# Fitting a nanobody to a PqqD family protein

How does a binder cover an oily patch while satisfying the polar groups around it? That is the problem posed by this PqqD family protein from Thermococcus. The site combines largely hydrophobic helices, a strand with backbone available for hydrogen bonding, and a loop where an acid sits beside an aromatic ring.

Target sequence: MEESLLFSPFYKPKIKPLHIISYSDYALCYDYSTGRIFTVNKMGELVLKYSNGSLTIKEIANYVKKDIDEEIDIEIITKDILEFIKHLSKLGLLQNDKEACE

Starting nanobody: QVQLQESGGGLVQAGGSLRLSCAASERISSFLMMGWFRQGPGKEREFAAAILIRDGFTYYADSVKGRFTISRDNDKNTVYLQMNSLKPDDTAVYYCAAVKPSDKPTVTSLEEAEYWGQGTQVTVSS

Structure prediction before any mutation:
Amino acid sequence: MEESLLFSPFYKPKIKPLHIISYSDYALCYDYSTGRIFTVNKMGELVLKYSNGSLTIKEIANYVKKDIDEEIDIEIITKDILEFIKHLSKLGLLQNDKEACE
Amino acid sequence: QVQLQESGGGLVQAGGSLRLSCAASERISSFLMMGWFRQGPGKEREFAAAILIRDGFTYYADSVKGRFTISRDNDKNTVYLQMNSLKPDDTAVYYCAAVKPSDKPTVTSLEEAEYWGQGTQVTVSS
């Protein structure tokens, strides 16, 4: 059982290079390094937009909350984004998920 | 509760063709993605083909490109796999899989699909 405490409050996720094609309901993503194709939903695409290595997960949540123009609890969005980032890490889609908090 | 039912498997000579069907218990427009996996004797389950339901984009494993075609029929709530130029190596149980959209940030991979059929056997004799 591995809970993701890899991501400290200072962790700034950075997505690996992807070719992304946006559609109305989702984005199609191509991983250049493996040749795999996957999709993210519109919320996931928005989170990928901010996963550039410059923002913490909490900062990403704040930007996402602004973009969706809804009254959603920031704690809920933050939790959902953390789970999404952990899933990306499991799929090998992050560049910096092995960095220690030292 | 979503149900997926495969049909159309059977015994076929090498070089022959089969068309598999995957009937869904609800409108396939409710899914984000559907597709096919296969598991040959003594092998791991492997991806074969997928279709993005709303836009109709398709993609295939290298081993089946040019021979297999995935398609959908919204009126019949069915996804098809047309398999041409069949080889003995295509012998496998073929599984239909489907993924629904989510309102949370999600990454969707058909390999991690929530919904699976029970499989249909395809046997290609030499």
């Amino acid at each position: 059982m591995e809970e993701s405490l890899l991501f400290s409050p200072f962790y700034k996720p950075k997505i690996k290079p992807l070719h992304i094609i946006s559609y109305s309901d989702y984005a199609l993503c191509y991983d250049y390094s493996t040749g795999r194709i996957f999709t993210v939903n519109k919320m996931g695409e928005l989170v990928l937009k901010y996963s550039n290595g410059s923002l913490t997960i909490k900062e990403i949540a704040n930007y996402v909350k602004k973009d969706i123009d809804e009254e959603i609890d920031i704690e809920i969005i933050t939790k959902d984004i953390l789970e999404f980032i952990k899933h990306l890490s499991k799929l090998g889609l992050l560049q910096n998920d092995k960095e220690a908090c030292e | 509760q979503v149900q997926l039912q495969e049909s159309g498997g059977g015994l076929v000579q090498a070089g022959g063709s089969l068309r598999l069907s995957c009937a869904a218990s609800e409108r396939i427009s409710s899914f984000l993605m559907m597709g096919w996996f296969r598991q040959g004797p003594g092998k791991e389950r492997e991806f074969a083909a997928a279709i993005l339901i709303r836009d109709g984009f398709t993609y295939y494993a290298d081993s089946v490109k040019g021979r297999f075609t995935i398609s959908r029929d919204n009126d019949k709530n069915t996804v098809y796999l047309q398999m041409n130029s069949l080889k003995p190596d295509d012998t496998a149980v073929y599984y239909c899989a489907a993924v629904k959209p989510s309102d949370k940030p999600t990454v969707t991979s058909l390999e991690e699909a929530e919904y699976w059929g029970q499989g249909t056997q395809v046997t290609v004799s030499s």

All structures and binding outcomes here come from prediction, and none from measurement. Numbering is sequential along each chain, rather than by an antibody scheme.

At the start, the nanobody's CDR3 loop runs past the target's strand around Thr39 and reaches its helices near Phe84, while CDR2 faces the target's Asp25 and Tyr26. Each mutant is made from the running best and compared with it. Replacements are always in the binder.

## CDR3 and its surroundings

What does Pro105Val do in CDR3?

Result: Predicted affinity is about unchanged, and the starting design stays. Proline rests against the target's Met43, Val47, Asp80, Ile81 and Phe84. Valine keeps Met43, Asp80 and Phe84, suggesting that another compact hydrophobe can cover enough of this patch.

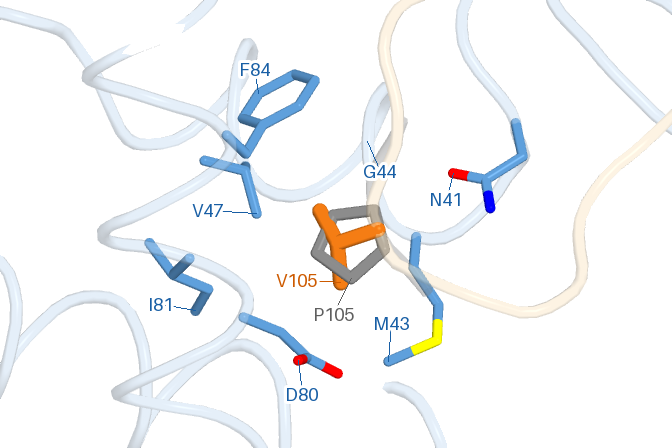
Pro105Val near the target's Met43, Val47, Asp80, Ile81 and Phe84, with the old side chain gray, the new one orange and target residues blue. Dashes in these pictures mark polar contacts in a single prediction; some don't hold up in repeat predictions, and the text doesn't count them.

What about Phe57Asn in CDR2 with Glu111Asp in CDR3?

Result: The pair is predicted to be harmless, but brings no gain and is not kept. Asparagine only grazes the target's Tyr23, where phenylalanine made firm contact. The shorter acid at 111 preserves the salt bridge to the target's Arg36.

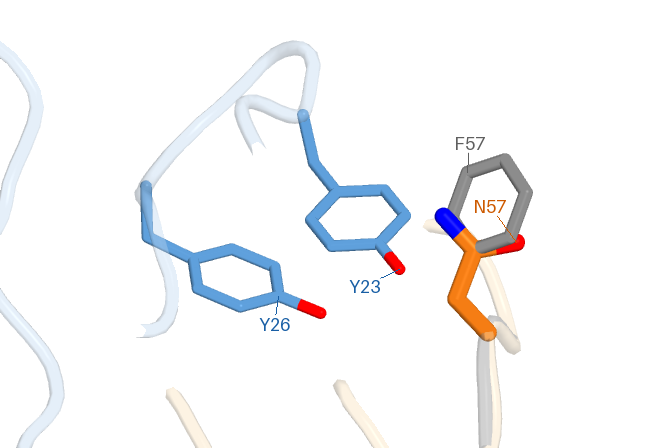
Phe57Asn near the target's Tyr23 and Tyr26, with the old binder laid onto the new pose.

How do Ser102Asn and Lys104Val fare in CDR3?

Result: The mutant is predicted to bind worse. Both original residues hydrogen-bond through their backbones to the target's Asn41, and the lysine also lies against its Asp80. The mutant cannot be placed reliably, so we cannot say which contacts fail.

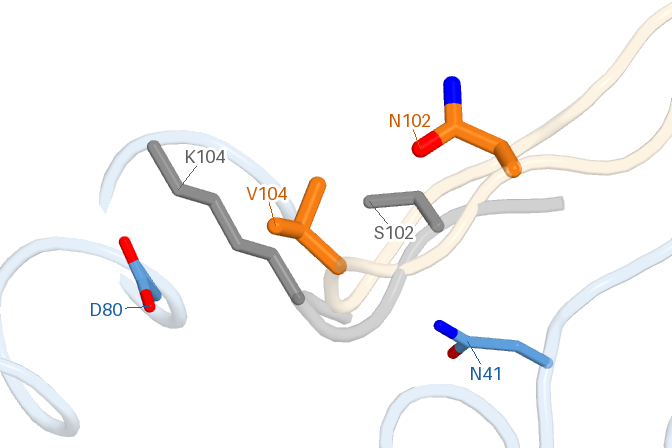
Ser102Asn and Lys104Val with the target's Asn41 and Asp80.

What happens when Pro105Val is joined by Val107His?

Result: Predicted affinity is lower, and the binding geometry is uncertain. The binder's Val107 sits among the target's Phe38, Val40, Phe84, His87, Leu88 and Leu91. Since Pro105Val alone is neutral, suspicion falls on histidine, probably too large and polar for this mostly oily hollow.

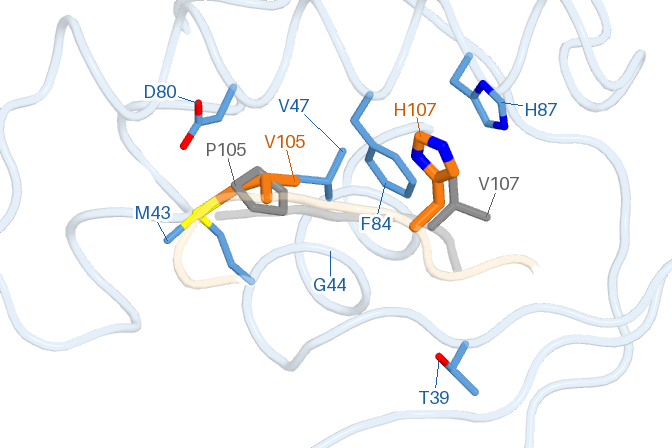
Pro105Val and Val107His near the target's Thr39, Met43, Phe84 and His87.

And Ser102Gln with Lys104Ser?

Result: These replacements are predicted to impair binding, and the starting design remains the running best. No dependable arrangement emerges. Both new residues are polar, so polarity alone seems insufficient to maintain this stretch beside the target's Asn41 and Asp80.

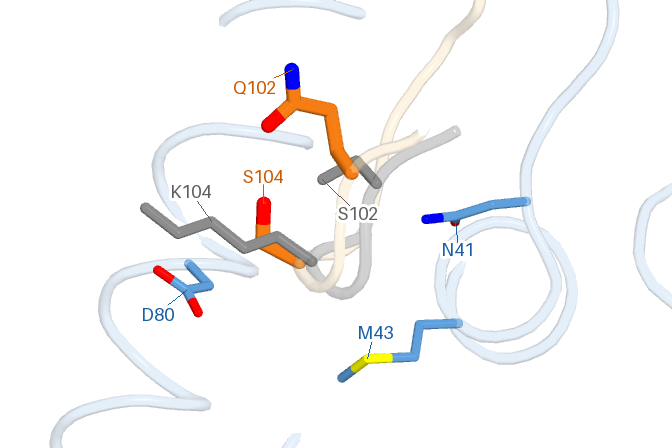
Ser102Gln and Lys104Ser near the target's Asn41, Met43 and Asp80.

## The strand and its flanks

What comes of Tyr59Gln in CDR2 and Thr108Asn in CDR3?

Result: Predicted affinity is higher, and this mutant becomes the running best. Asn108 keeps the backbone pairing with the target's Thr39, adds a further hydrogen bond to it, and nestles against Thr39 and Val40. Gln59 largely gives up tyrosine's contact with the target's Ile37, while the binder's Phe57 shifts from the target's Tyr23 to Leu28. A better polar fit to the strand is plausible, but neither replacement is tested alone.

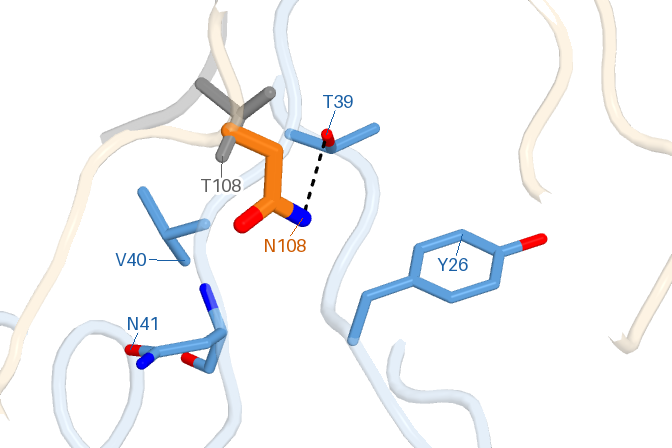
Thr108Asn beside the target's Thr39, Val40 and Asn41.

Where do Phe57Asp and, in CDR3, Glu112Gln take us?

Result: The mutant is predicted to bind far worse, and its position on the target is unresolved. In the running best, Phe57 meets the target's Leu28, while Glu112 only brushes its His87. A charge beside leucine could be costly, since neutral asparagine was tolerated at 57. That was a different background, however, and Glu112Gln may contribute.

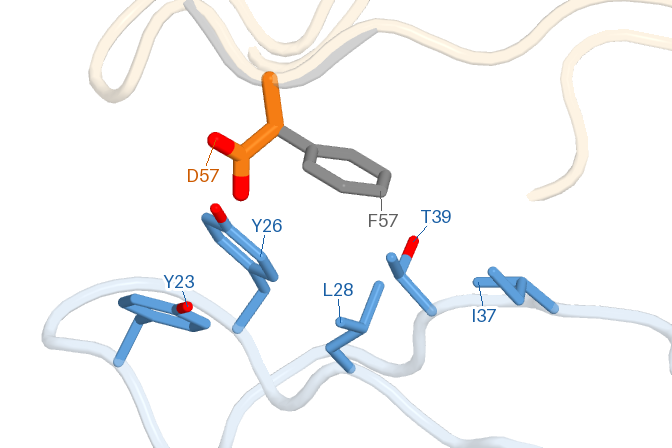
Phe57Asp near the target's Tyr26, Leu28, Ile37 and Thr39, with the mutant laid onto the earlier design's pose.

How does CDR2 respond to Asp55Ile with Phe57Tyr?

Result: This combination is inferior by the score and is dropped. Tyr57 keeps the target's Leu28 and adds Ile37, while residue 55 trades the target's Tyr26 for Tyr23. Extra hydrophobic contact does not guarantee a gain, and the cost cannot be assigned to either replacement.

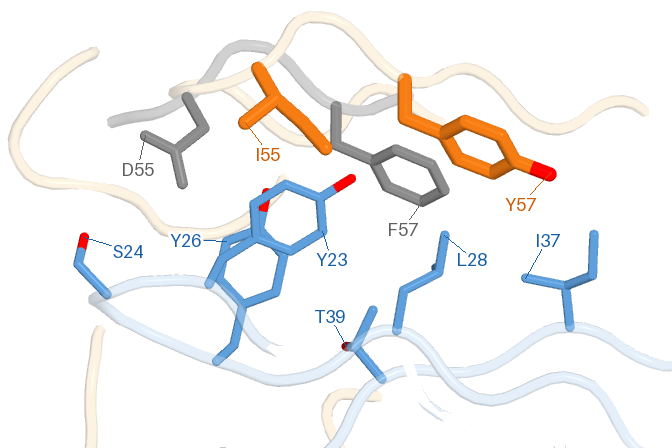
Asp55Ile and Phe57Tyr near the target's Tyr23, Tyr26, Leu28 and Ile37.

What does removing a methyl group from CDR3, with Thr106Ser, do?

Result: It is predicted to be helpful, and Ser106 joins the running best. Serine retains threonine's backbone and side-chain hydrogen bonds to the target's Asn41. Elsewhere, the binder's Gln59 gains a hydrogen bond to the backbone of the target's Ile37. Perhaps the slimmer side chain lets the nanobody settle more comfortably.

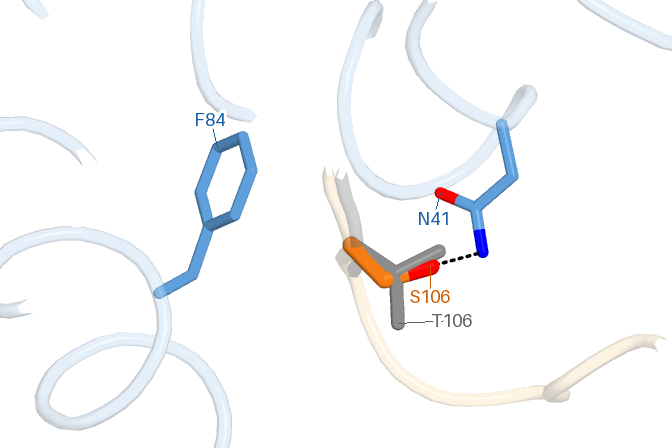
Thr106Ser with the target's Asn41 and Phe84.

## Around the target's Tyr26 and Asn41

What follows from exchanging isomers in CDR2, with Leu52Ile?

Result: Predicted affinity is far lower. Either residue touches the target's Tyr26, but the neighbors change. The binder's Asp55 loses packing against Tyr26, its Phe57 leaves the target's Thr39, and its Gln59 loses the bond to the target's Ile37. Branching nearer the backbone may disturb CDR2, although other contacts are gained and the size of the drop is not fully explained.

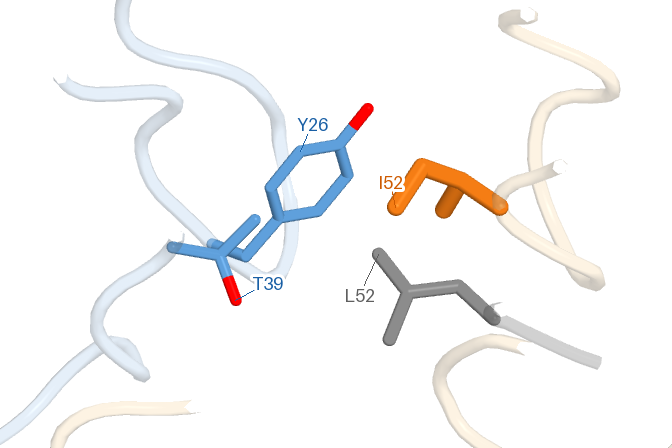
Leu52Ile with the target's Tyr26 and Thr39.

What if Leu52Asp is combined with Ser106Arg?

Result: The pair is predicted to be harmful. Asp52 keeps contact with the target's Tyr26 and adds a hydrogen bond to it. Arg106, however, loses serine's hydrogen bonds to the target's Asn41 and only skims the surface. Arginine may be too bulky there, though the new charge at 52 could also matter.

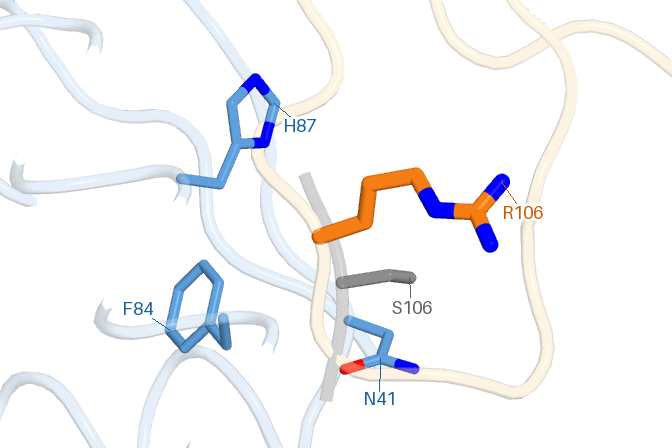
Ser106Arg near the target's Asn41, Phe84 and His87.

What does Asp55Met do by itself?

Result: The mutant is predicted to bind worse. Methionine still lies against the target's Tyr26 but lacks aspartate's hydrogen bond to it, and the binder's Phe57 loses contact with the target's Thr39. The lost bond, the added bulk or both may be responsible.

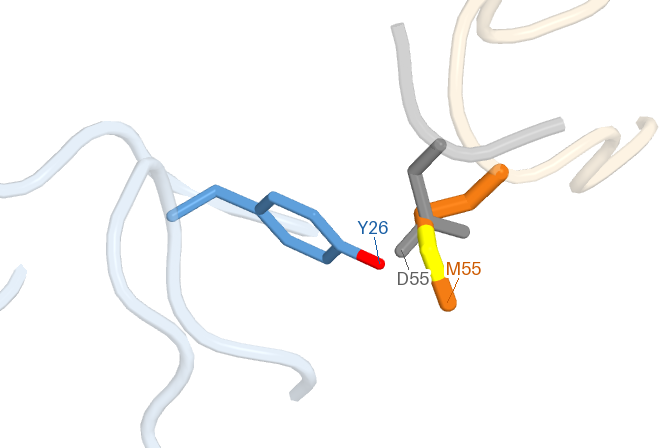
Asp55Met beside the target's Tyr26.

How do Arg54Ser and Asp55Gly fare together in CDR2?

Result: They are predicted to improve binding, and both are carried forward. Ser54 replaces the salt bridge to the target's Asp25 with a hydrogen bond, while Gly55 makes almost no contact with its Tyr26. So the bond from Asp55 is dispensable, at least alongside Ser54. The contacts do not explain the gain, but small residues may let the loop turn more easily.

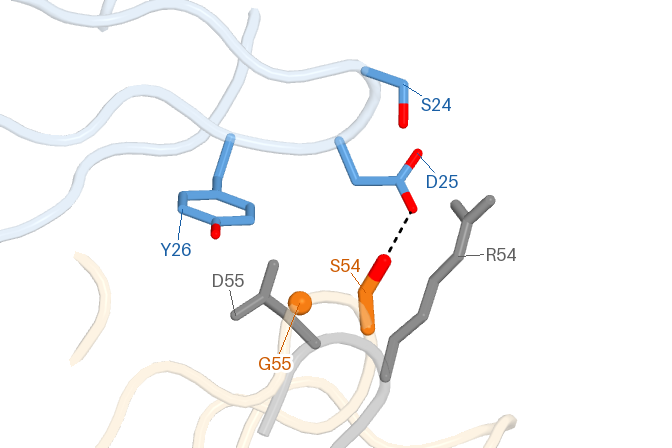
Arg54Ser and Asp55Gly beside the target's Ser24, Asp25 and Tyr26.

What is the effect of Ser54Tyr with Ser102Ala?

Result: This mutant is far inferior by the score. Tyr54 gives up the target's Asp25, and its backbone bonds to the target's Tyr26 instead. Ala102 loses the backbone hydrogen bond to the target's Asn41. Alanine has the same backbone groups as serine, so that loss suggests the loop has shifted. Either replacement could drive the drop.

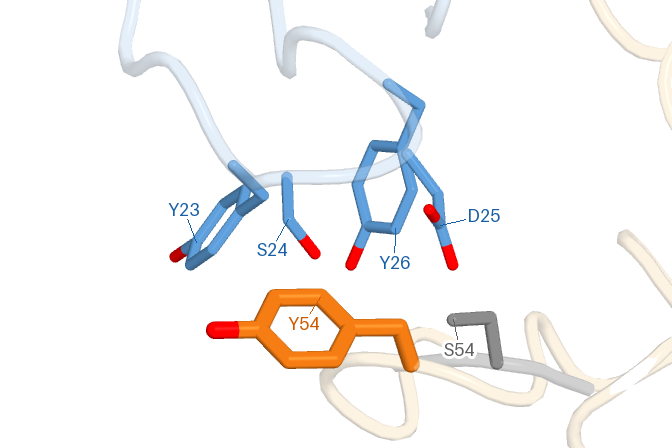
Ser54Tyr near the target's Tyr23, Ser24, Asp25 and Tyr26.

How does Gly55Met behave in this background?

Result: It is predicted to impair binding. Methionine gains contact with the target's Tyr23 and Tyr26, but the binder's Ser54 loses its hydrogen bond to the target's Asp25. Every mutant with a large hydrophobe at 55 loses ground, which suggests that bulk here unsettles the neighbors.

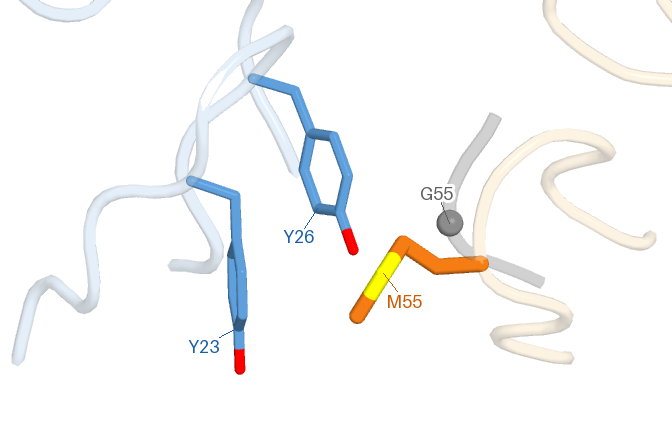
Gly55Met with the target's Tyr23 and Tyr26.

What about Lys104Asn alone in CDR3?

Result: Predicted affinity is far lower, and no trustworthy placement is found. Lysine contacts the target's Asp80 and bonds to its Asn41 through the backbone. This single replacement shows that the side chain matters, probably because its length and positive charge suit the nearby acid. It also fits the earlier losses in pairs carrying valine or serine here.

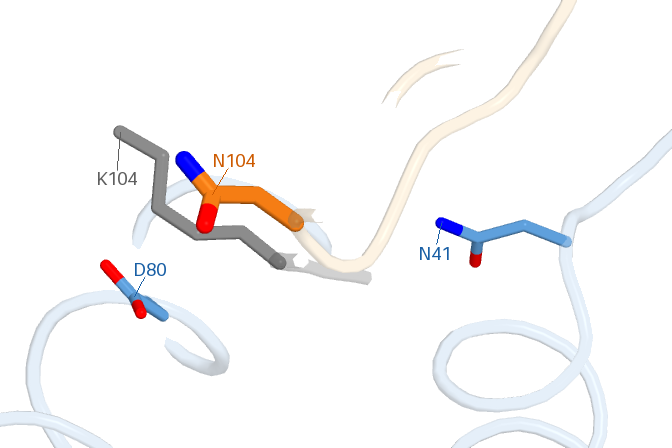
Lys104Asn with the target's Asn41 and Asp80.

## The whole interface

The best design overall carries Arg54Ser, Asp55Gly, Tyr59Gln, Thr106Ser and Thr108Asn. It is predicted to bind far better than the starting nanobody, with a confidently modelled interface.

Final nanobody: QVQLQESGGGLVQAGGSLRLSCAASERISSFLMMGWFRQGPGKEREFAAAILISGGFTQYADSVKGRFTISRDNDKNTVYLQMNSLKPDDTAVYYCAAVKPSDKPSVNSLEEAEYWGQGTQVTVSS

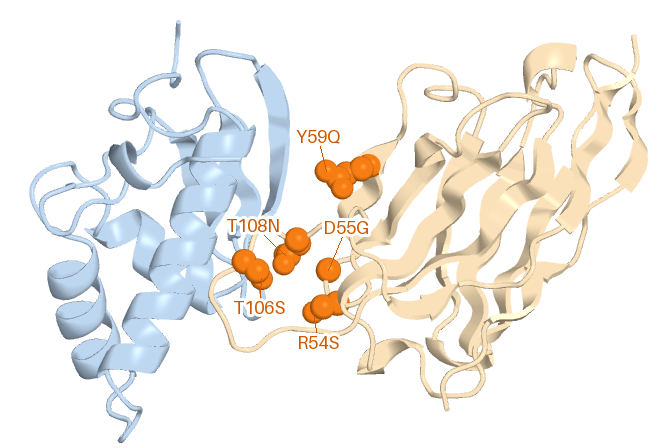
The final complex, with the target pale blue, the binder pale orange and side chains that differ from the start as orange spheres.

So what does this target want? The predictions favor a CDR3 that hydrogen-bonds to the target's Asn41 through binder residues 102, 104 and 106, and to its Thr39 through 108. They favor lysine at 104, beside the target's Asp80, and a small hydroxyl side chain at 106. Serine at 102 and asparagine at 108 also appear suitable, though neither is tested in isolation. Against the helices, they favor compact hydrophobes: proline or valine at 105, and valine at 107, which ends up against the target's His87 and Leu91.

In CDR2, the predictions favor leucine at 52 against the target's Tyr26, and the small serine and glycine pair at 54 and 55, with serine bonding to the target's Asp25. Phenylalanine at 57 finishes against the target's Ile37 and Thr39, though a ring may not be essential.

The clearest things to avoid are isoleucine at 52, methionine at 55 and asparagine at 104. Paired replacements also caution against an acid at 57 and bulky side chains at 54, 106 or 107.